# Interface variants of a nanobody designed against ribosomal protein uL29

## The starting design and its pose

The starting design was a 124-residue nanobody (VHH) modelled against a largely helical surface of the large ribosomal subunit protein uL29 from Clostridia.

Target sequence: MKAKDYNAKLAKMTLDELKKEENELKAQLFKLRFQQATTAMENPTQLKFVKRDIARVKTAIKKLEIAQQAENA

Starting design: EVQLVESGGGLVQPGGSLRLSCAASGFPFFFYRMGWFRQAPGQEREFVALISRFGDSTDYSDSAKGRFTISRDNAKNTVYLQMNSLKPEDTGVYFCAATGVFVSRFRPEDADYWGQGTQVTVSS

Here is the predicted structure of the unmutated complex.
Amino acid sequence: MKAKDYNAKLAKMTLDELKKEENELKAQLFKLRFQQATTAMENPTQLKFVKRDIARVKTAIKKLEIAQQAENA
Amino acid sequence: EVQLVESGGGLVQPGGSLRLSCAASGFPFFFYRMGWFRQAPGQEREFVALISRFGDSTDYSDSAKGRFTISRDNAKNTVYLQMNSLKPEDTGVYFCAATGVFVSRFRPEDADYWGQGTQVTVSS
């Protein structure tokens, strides 16, 4: 999925959904690292994409938390 | 160009088995959760099965549980649906679908990409 399309989907997600997405991506990152460590298998592109998407999800979470704090103020 | 191409459909007798395949290209397949839907004539598209990115988590409709098994091969960019103990009510067009975000329930509106479908007919 292109970055623009992925970010657009993240912007429609609730905070709870975004946290679940982060957890799924972290689990995927762990499995890729474990697979690399145990099987001589190389996944440099997959690792890069997963790390990038974790960063995008964390940014989306932060934006919602800031917006919610501003709304409550 | 994104393509999802289903195959493996056909005519089978009640109690029979079929294995559907969906070959994916044009997108980073391992980032997508994959699923199967089906549509009988005159009916809405119905969820059948969903599989996580690594294949370690699956979900099934009530009608599919215990009879169907979804799996994926990320090295081959392919998702499968093993259908056992087929019944006449399983008849329909089976669609492969992909979603790029986590969903707790895979609905048709959540899909980013759709295949063209493969016909499954269960008849004596």

All structures and outcomes below reflect a computational prediction of the interface, and none was measured in the laboratory. Numbering is sequential along each chain and follows no antibody scheme.

In the binder's CDR1, Phe30 lay against target Gln46 and made a backbone hydrogen bond to Gln28, Phe31 covered target Phe49 and Val50, Tyr32 engaged target Met1, and Arg33 paired with target Glu21. In CDR2, Arg53 and Asp56 formed salt bridges with target Glu21 and Lys31, respectively, while Phe54 rested on target Gln28, Lys31 and Leu32. In CDR3, Val101 met target Tyr6, Lys9 and Met13, Phe102 lay over target Lys20, Glu21 and Glu24, and Asp112 paired with target Lys9.

Each variant was built from and compared with the best design so far, termed the reference.

## Charged and aromatic contacts across the loops

The mutation p.Asp56Ser removed the carboxylate that paired with target Lys31. With it in place, predicted binding fell. No reliable pose was obtained, but the result suggested that a short, neutral hydroxyl could not replace the salt bridge.

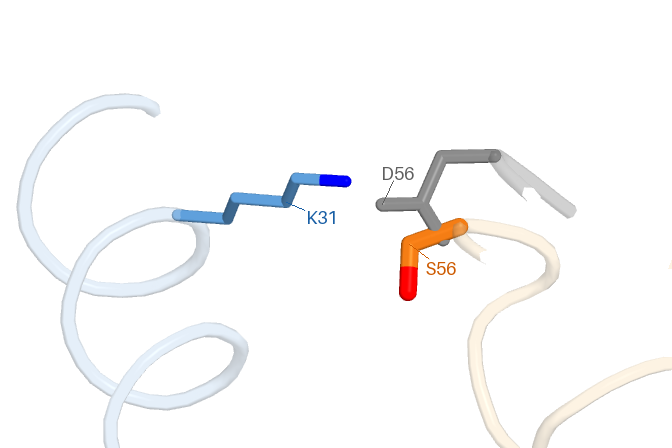
Binder p.Asp56Ser beside target Lys31, with the old side chain in gray, the new one in orange and the target residue in blue. Here and below, any dashes link polar atoms that lie close in one sampled model; the text goes by what most predictions agree on, which may be fewer bonds.

In p.Phe102Tyr, a hydroxyl was added to the ring lying over target Lys20, Glu21 and Glu24. Following this mutation, the modelled complex showed essentially unchanged binding, and the reference was kept. Tyrosine contacted target Glu17, Lys20 and Glu21 and preserved a backbone hydrogen bond to Glu21. Binder Arg33 and Arg53 gained salt bridges to target Glu24, and binder Phe31 reached target Gln46, without evident net benefit.

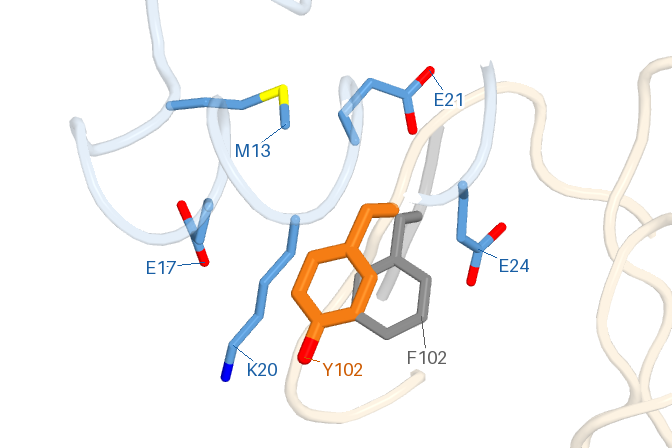
Binder p.Phe102Tyr with target Glu17, Lys20, Glu21 and Glu24.

The p.Arg53Glu variant reversed the charge of a residue that paired with target Glu21 and leaned on Gln28. Toward the target, it was predicted to be the weaker binder. Its placement was uncertain, although repulsion from target Glu21 and nearby Glu24 offered a plausible explanation.

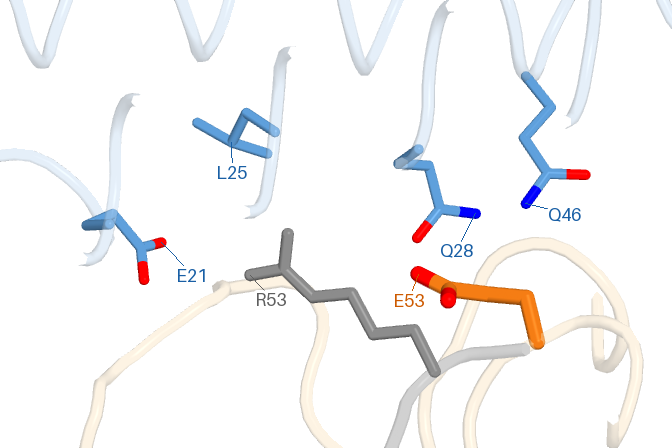
Binder p.Arg53Glu with target Glu21, Leu25 and Gln28.

The mutation p.Phe102His put a smaller, more polar ring at the position facing target Lys20, Glu21 and Glu24. Against the reference, computed binding was weaker. The complex had no well-defined geometry. Imidazole may have covered the aliphatic stems of these charged residues less effectively than a phenyl ring.

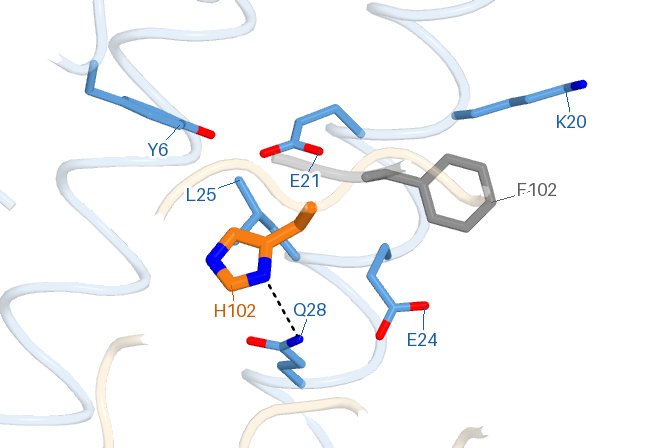
Binder p.Phe102His with target Lys20, Glu21 and Glu24.

In p.Phe31Gln, a flexible amide replaced the ring on target Phe49 and Val50. Predicted recognition of the target was about equal to that of the reference, which was retained. Glutamine only grazed target Met1, Phe49 and Asp53, while target Glu24 gained a salt bridge with binder Arg33 and lost contact with binder Phe102. An aromatic ring thus appeared dispensable at position 31.

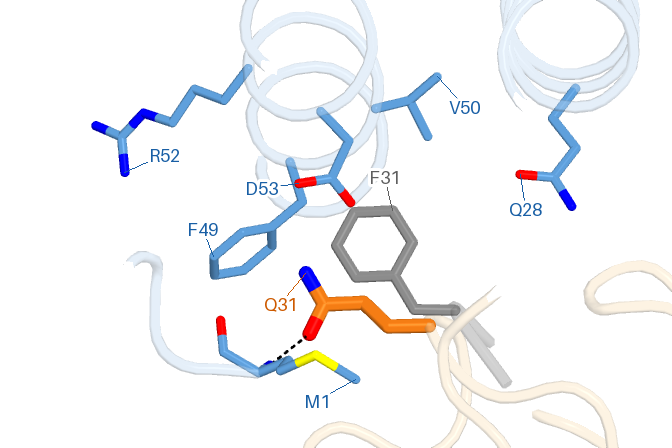
Binder p.Phe31Gln with target Met1, Phe49, Val50 and Asp53.

The mutation p.Phe102Asn exchanged the ring over target Lys20, Glu21 and Glu24 for a short amide. With asparagine in place, predicted binding fell. The binder could not be positioned reliably, but the result was consistent with a need for a broad nonpolar face here.

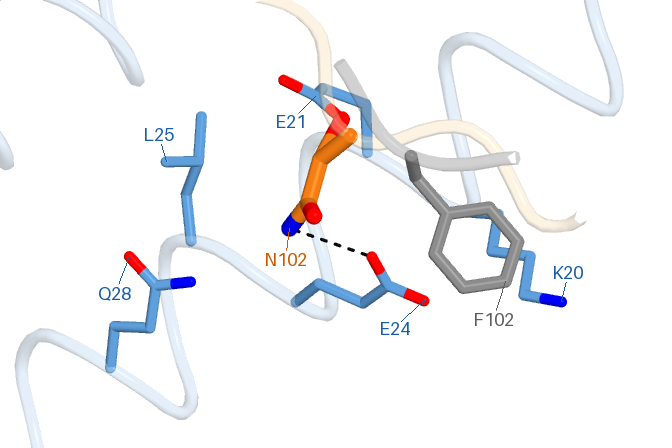
Binder p.Phe102Asn with target Lys20, Glu21 and Glu24.

The double mutation p.Arg33Tyr/p.Val101Tyr replaced an arginine paired with target Glu21 and a valine nestled against target Tyr6, Lys9 and Met13. Following these changes, the modelled complex showed impaired binding. No dependable pose emerged. Loss of charge at position 33, crowding at position 101, or both could have been responsible.

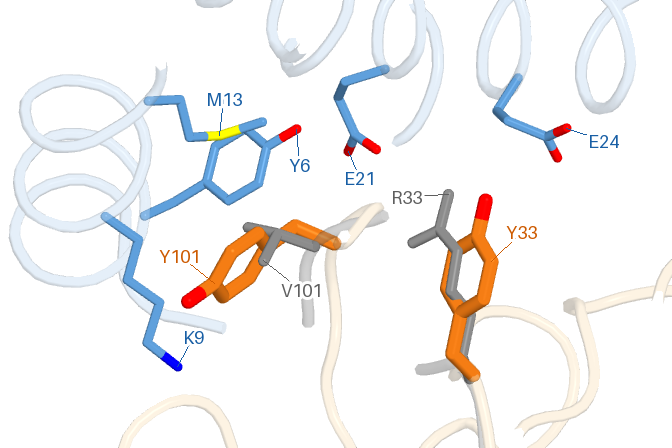
Binder p.Arg33Tyr/p.Val101Tyr with target Tyr6, Lys9, Met13, Glu21 and Glu24.

The p.Phe30Arg variant introduced a cation where phenylalanine touched target Gln46 and made a backbone hydrogen bond to Gln28. It was predicted to be the weaker binder, leaving the starting design as the reference. Its contacts could not be assigned, but a long, charged side chain may have been poorly accommodated near target Leu32 and Phe49.

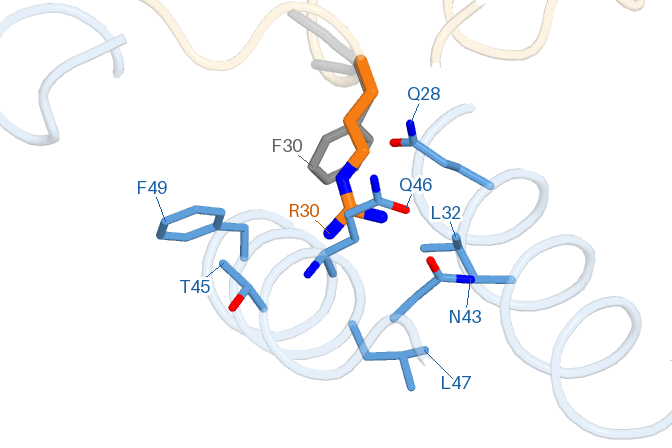
Binder p.Phe30Arg, laid onto the earlier design's pose, with target Gln28, Leu32, Gln46 and Phe49.

## CDR2 and the target surface around Gln28

In p.Phe54Ile, a branched aliphatic side chain replaced the ring on target Gln28, Lys31 and Leu32. Against the reference, computed binding was stronger, and this variant became the new reference. Isoleucine settled on target Ala27, Gln28 and Lys31. Target Glu24 gained a salt bridge with binder Arg33 and a backbone hydrogen bond with binder Arg53 but lost contact with binder Phe102, and binder Phe31 reached target Gln46. The smaller side chain may have let the loops seat more favorably along the helix.

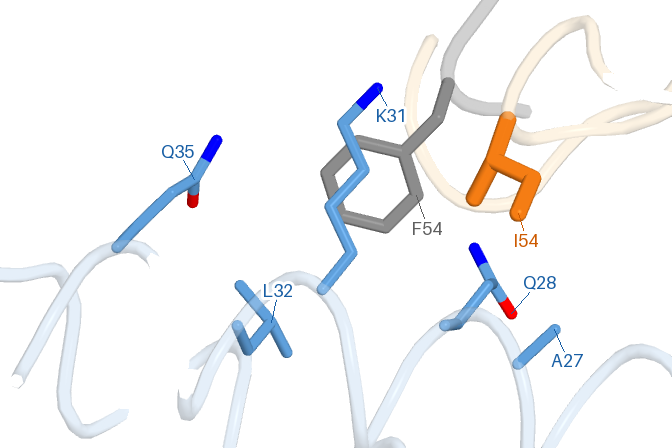
Binder p.Phe54Ile with target Ala27, Gln28, Lys31 and Leu32.

The pair p.Arg53Tyr/p.Ile54Tyr replaced that isoleucine together with binder Arg53, which now bridged target Glu21 and Glu24 and lay against Gln28. Predicted recognition was far poorer than in the reference. No trustworthy arrangement was found, and the loss of the salt bridges could not be separated from the added bulk at position 54.

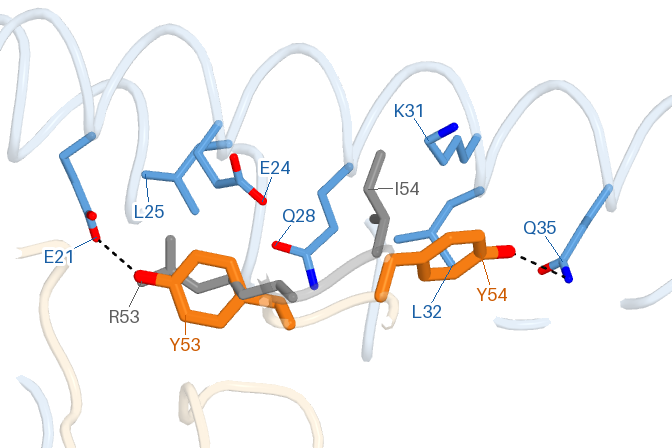
Binder p.Arg53Tyr/p.Ile54Tyr with target Glu21, Glu24, Gln28 and Lys31.

The single mutation p.Arg53Gly removed the side chain spanning target Glu21 and Glu24. With glycine in place, predicted binding fell sharply. The pose was indeterminate. Lost charge pairing, lost packing and a more flexible loop could all have contributed.

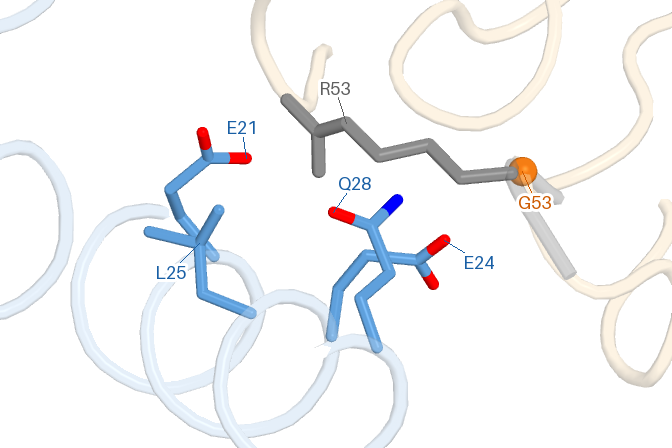
Binder p.Arg53Gly with target Glu21, Glu24, Leu25 and Gln28.

In p.Arg53His, the same two target glutamates were offered an imidazole instead of a guanidinium. Following this mutation, the modelled complex showed severely impaired binding and no settled orientation. Histidine is shorter than arginine and mostly neutral at physiological pH, so the position appeared to need reach, positive charge or both.

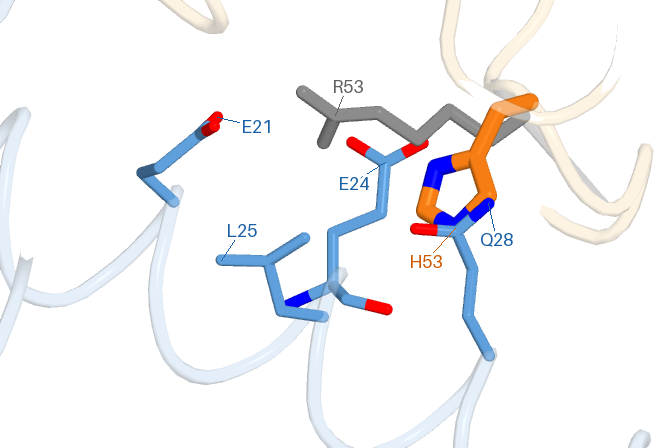
Binder p.Arg53His, laid onto the earlier design's pose, with target Glu21, Glu24, Leu25 and Gln28.

## Nonpolar side chains of CDR1 and CDR3

The p.Phe30Val variant shortened a side chain that now touched target Gln28, Leu32 and Gln46. It was predicted to be neither appreciably stronger nor weaker, and was not carried forward. Valine kept only the backbone hydrogen bond to target Gln28, against which binder Phe31 now also rested. That bond may have mattered more than the ring, provided the replacement side chain was tolerated, as arginine apparently was not.

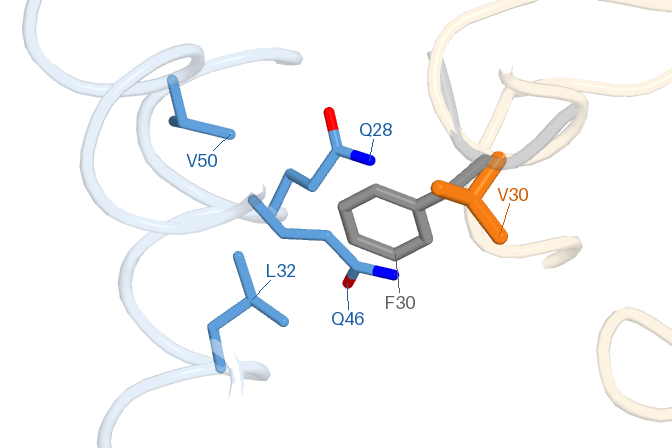
Binder p.Phe30Val with target Gln28, Leu32 and Gln46.

The mutation p.Phe102Leu substituted an aliphatic group for the ring, which in this reference covered target Glu17, Lys20 and Glu21. Against the reference, computed binding was much weaker. No contacts could be read reliably. Together with the earlier substitutions, this suggested that hydrophobicity alone was insufficient and that a six-membered aromatic ring was preferred.

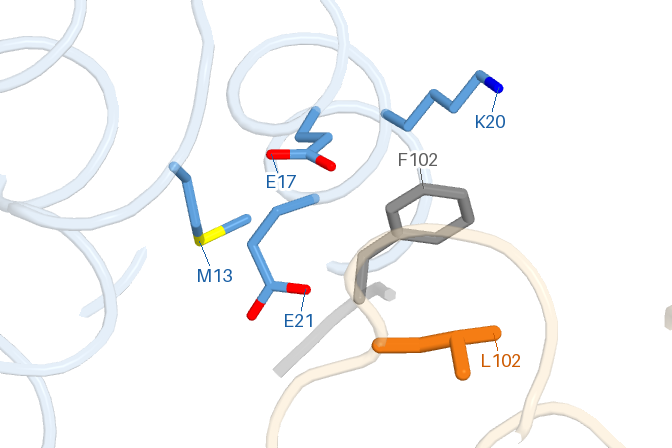
Binder p.Phe102Leu with target Met13, Glu17, Lys20 and Glu21.

In p.Phe31Met, a flexible thioether replaced the ring contacting target Gln46, Phe49 and Val50. Predicted recognition improved, and the variant became the reference. Methionine lay along target Phe49, Val50 and Asp53, while binder Phe30 traded its packing against target Gln28 and Leu32 for Phe49. Since glutamine had merely matched phenylalanine, flexibility combined with nonpolar character probably suited this patch.

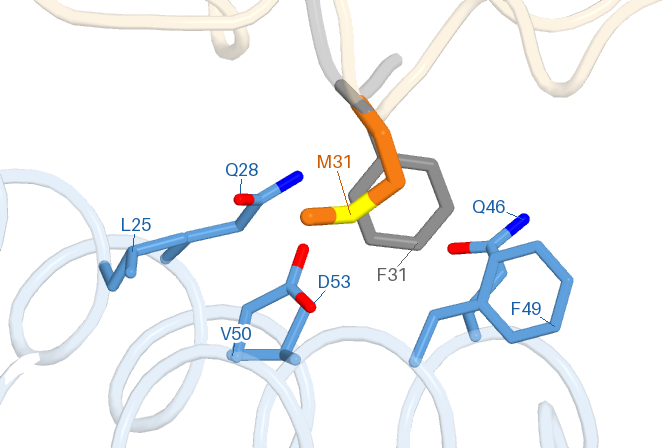
Binder p.Phe31Met with target Gln46, Phe49, Val50 and Asp53.

## The target's amino terminus and acidic patch

The mutation p.Asp112Tyr replaced the salt-bridge partner of target Lys9 with a phenol. With tyrosine in place, predicted binding fell. The new side chain touched target Met1, Asp5 and Lys9 and hydrogen-bonded to Asp5, but these contacts apparently did not compensate for the lost charge pair.

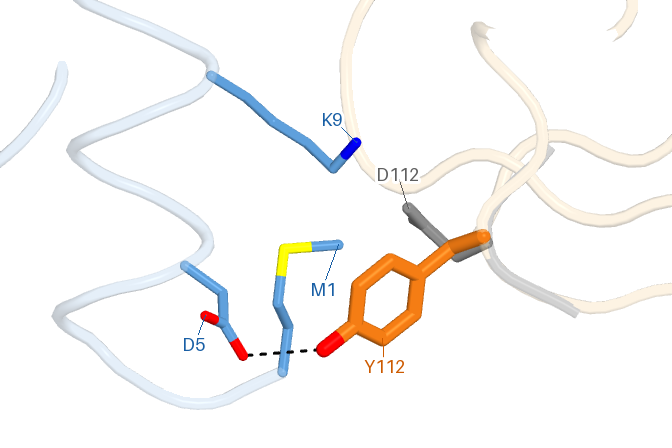
Binder p.Asp112Tyr with target Met1, Asp5 and Lys9.

The pair p.Ser52Asn/p.Phe102Tyr altered a serine that only brushed target Glu24 and the ring over target Glu17, Lys20 and Glu21. Following these mutations, the modelled complex showed improved binding, and both entered the reference. Asparagine made fuller contact with target Glu24, while tyrosine preserved the ring's contacts and the backbone hydrogen bond to Glu21. The earlier neutral result for tyrosine hinted at a contribution from Asn52, but that background differed and asparagine was never tested alone.

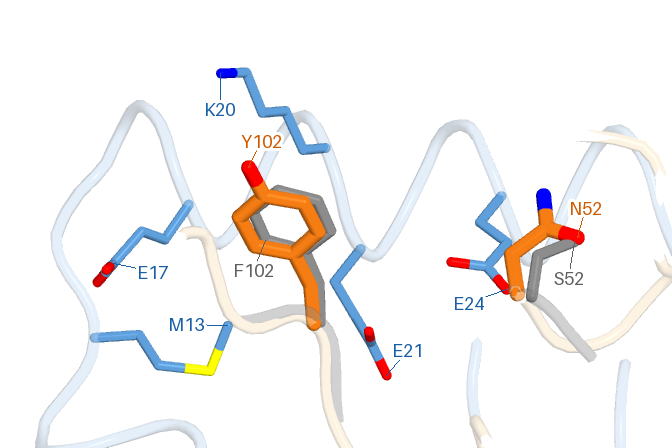
Binder p.Ser52Asn/p.Phe102Tyr with target Glu17, Lys20, Glu21 and Glu24.

The p.Phe30His/p.Arg33His variant changed the ring on target Gln46 and Phe49 and the arginine now paired with target Glu24. It was predicted to be by far the weaker binder. His30 preserved the contacts of phenylalanine, whereas His33 touched target Glu24 without a salt bridge, and binder Arg53 lost its packing against that glutamate. The missing charge at position 33 seemed the likelier cause, although neither mutation was isolated.

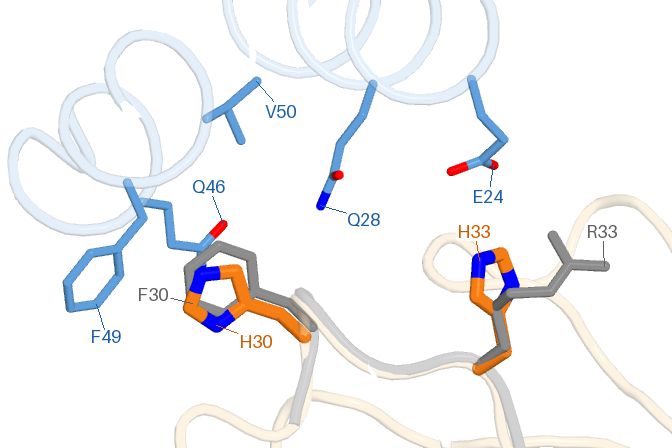
Binder p.Phe30His/p.Arg33His with target Glu24, Gln28, Gln46 and Phe49.

In p.Tyr32Leu, leucine replaced a phenol that rested on target Met1 and hydrogen-bonded to its backbone. Against the reference, computed binding was weaker. Leucine made no persistent target contact, although binder Asp112 gained packing against target Met1 and Lys9. The length and hydroxyl of tyrosine probably helped it reach the terminus.

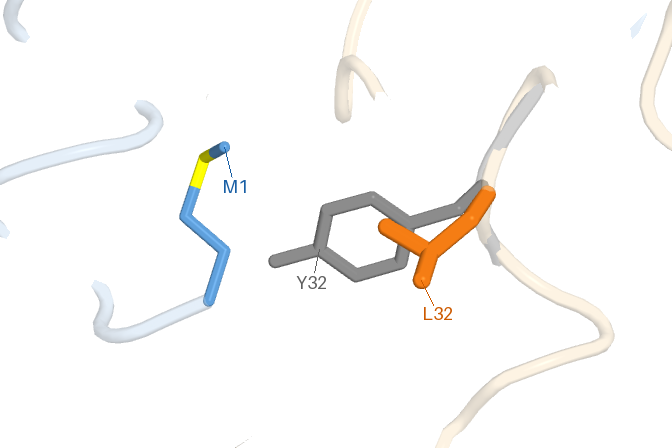
Binder p.Tyr32Leu with target Met1.

## The interface as a whole

The best design carried p.Phe31Met/p.Ser52Asn/p.Phe54Ile/p.Phe102Tyr. Its predicted binding was far better than that of the starting design, and its interface was modelled with moderate confidence.

Final design: EVQLVESGGGLVQPGGSLRLSCAASGFPFFMYRMGWFRQAPGQEREFVALINRIGDSTDYSDSAKGRFTISRDNAKNTVYLQMNSLKPEDTGVYFCAATGVYVSRFRPEDADYWGQGTQVTVSS

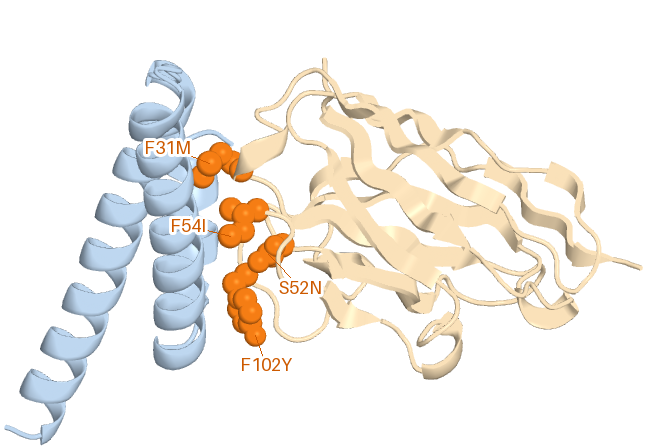
The final complex, with the target in pale blue, the binder in pale orange and the side chains that differ from the start as orange spheres.

The predictions favored a binder that met target Glu21 and Glu24 with long, positively charged side chains. The evidence was clearest for binder Arg53 and less direct for Arg33, which was changed only in pairs. Flanking these, binder Asp56 and Asp112 were preferred opposite target Lys31 and Lys9, and binder Tyr32 at target Met1.

For packing, the predictions favored phenylalanine or tyrosine at binder position 102, isoleucine at 54 and methionine at 31, with Asn52 favorable in combination with Tyr102. Position 30 accepted phenylalanine or valine, both of which kept the backbone hydrogen bond to target Gln28, and Val101 was retained without a separate test. The changes to avoid, by these predictions, were removing or reversing the paired charges, introducing arginine at 30 or leucine at 32, and replacing the ring at 102 with a smaller polar or aliphatic side chain.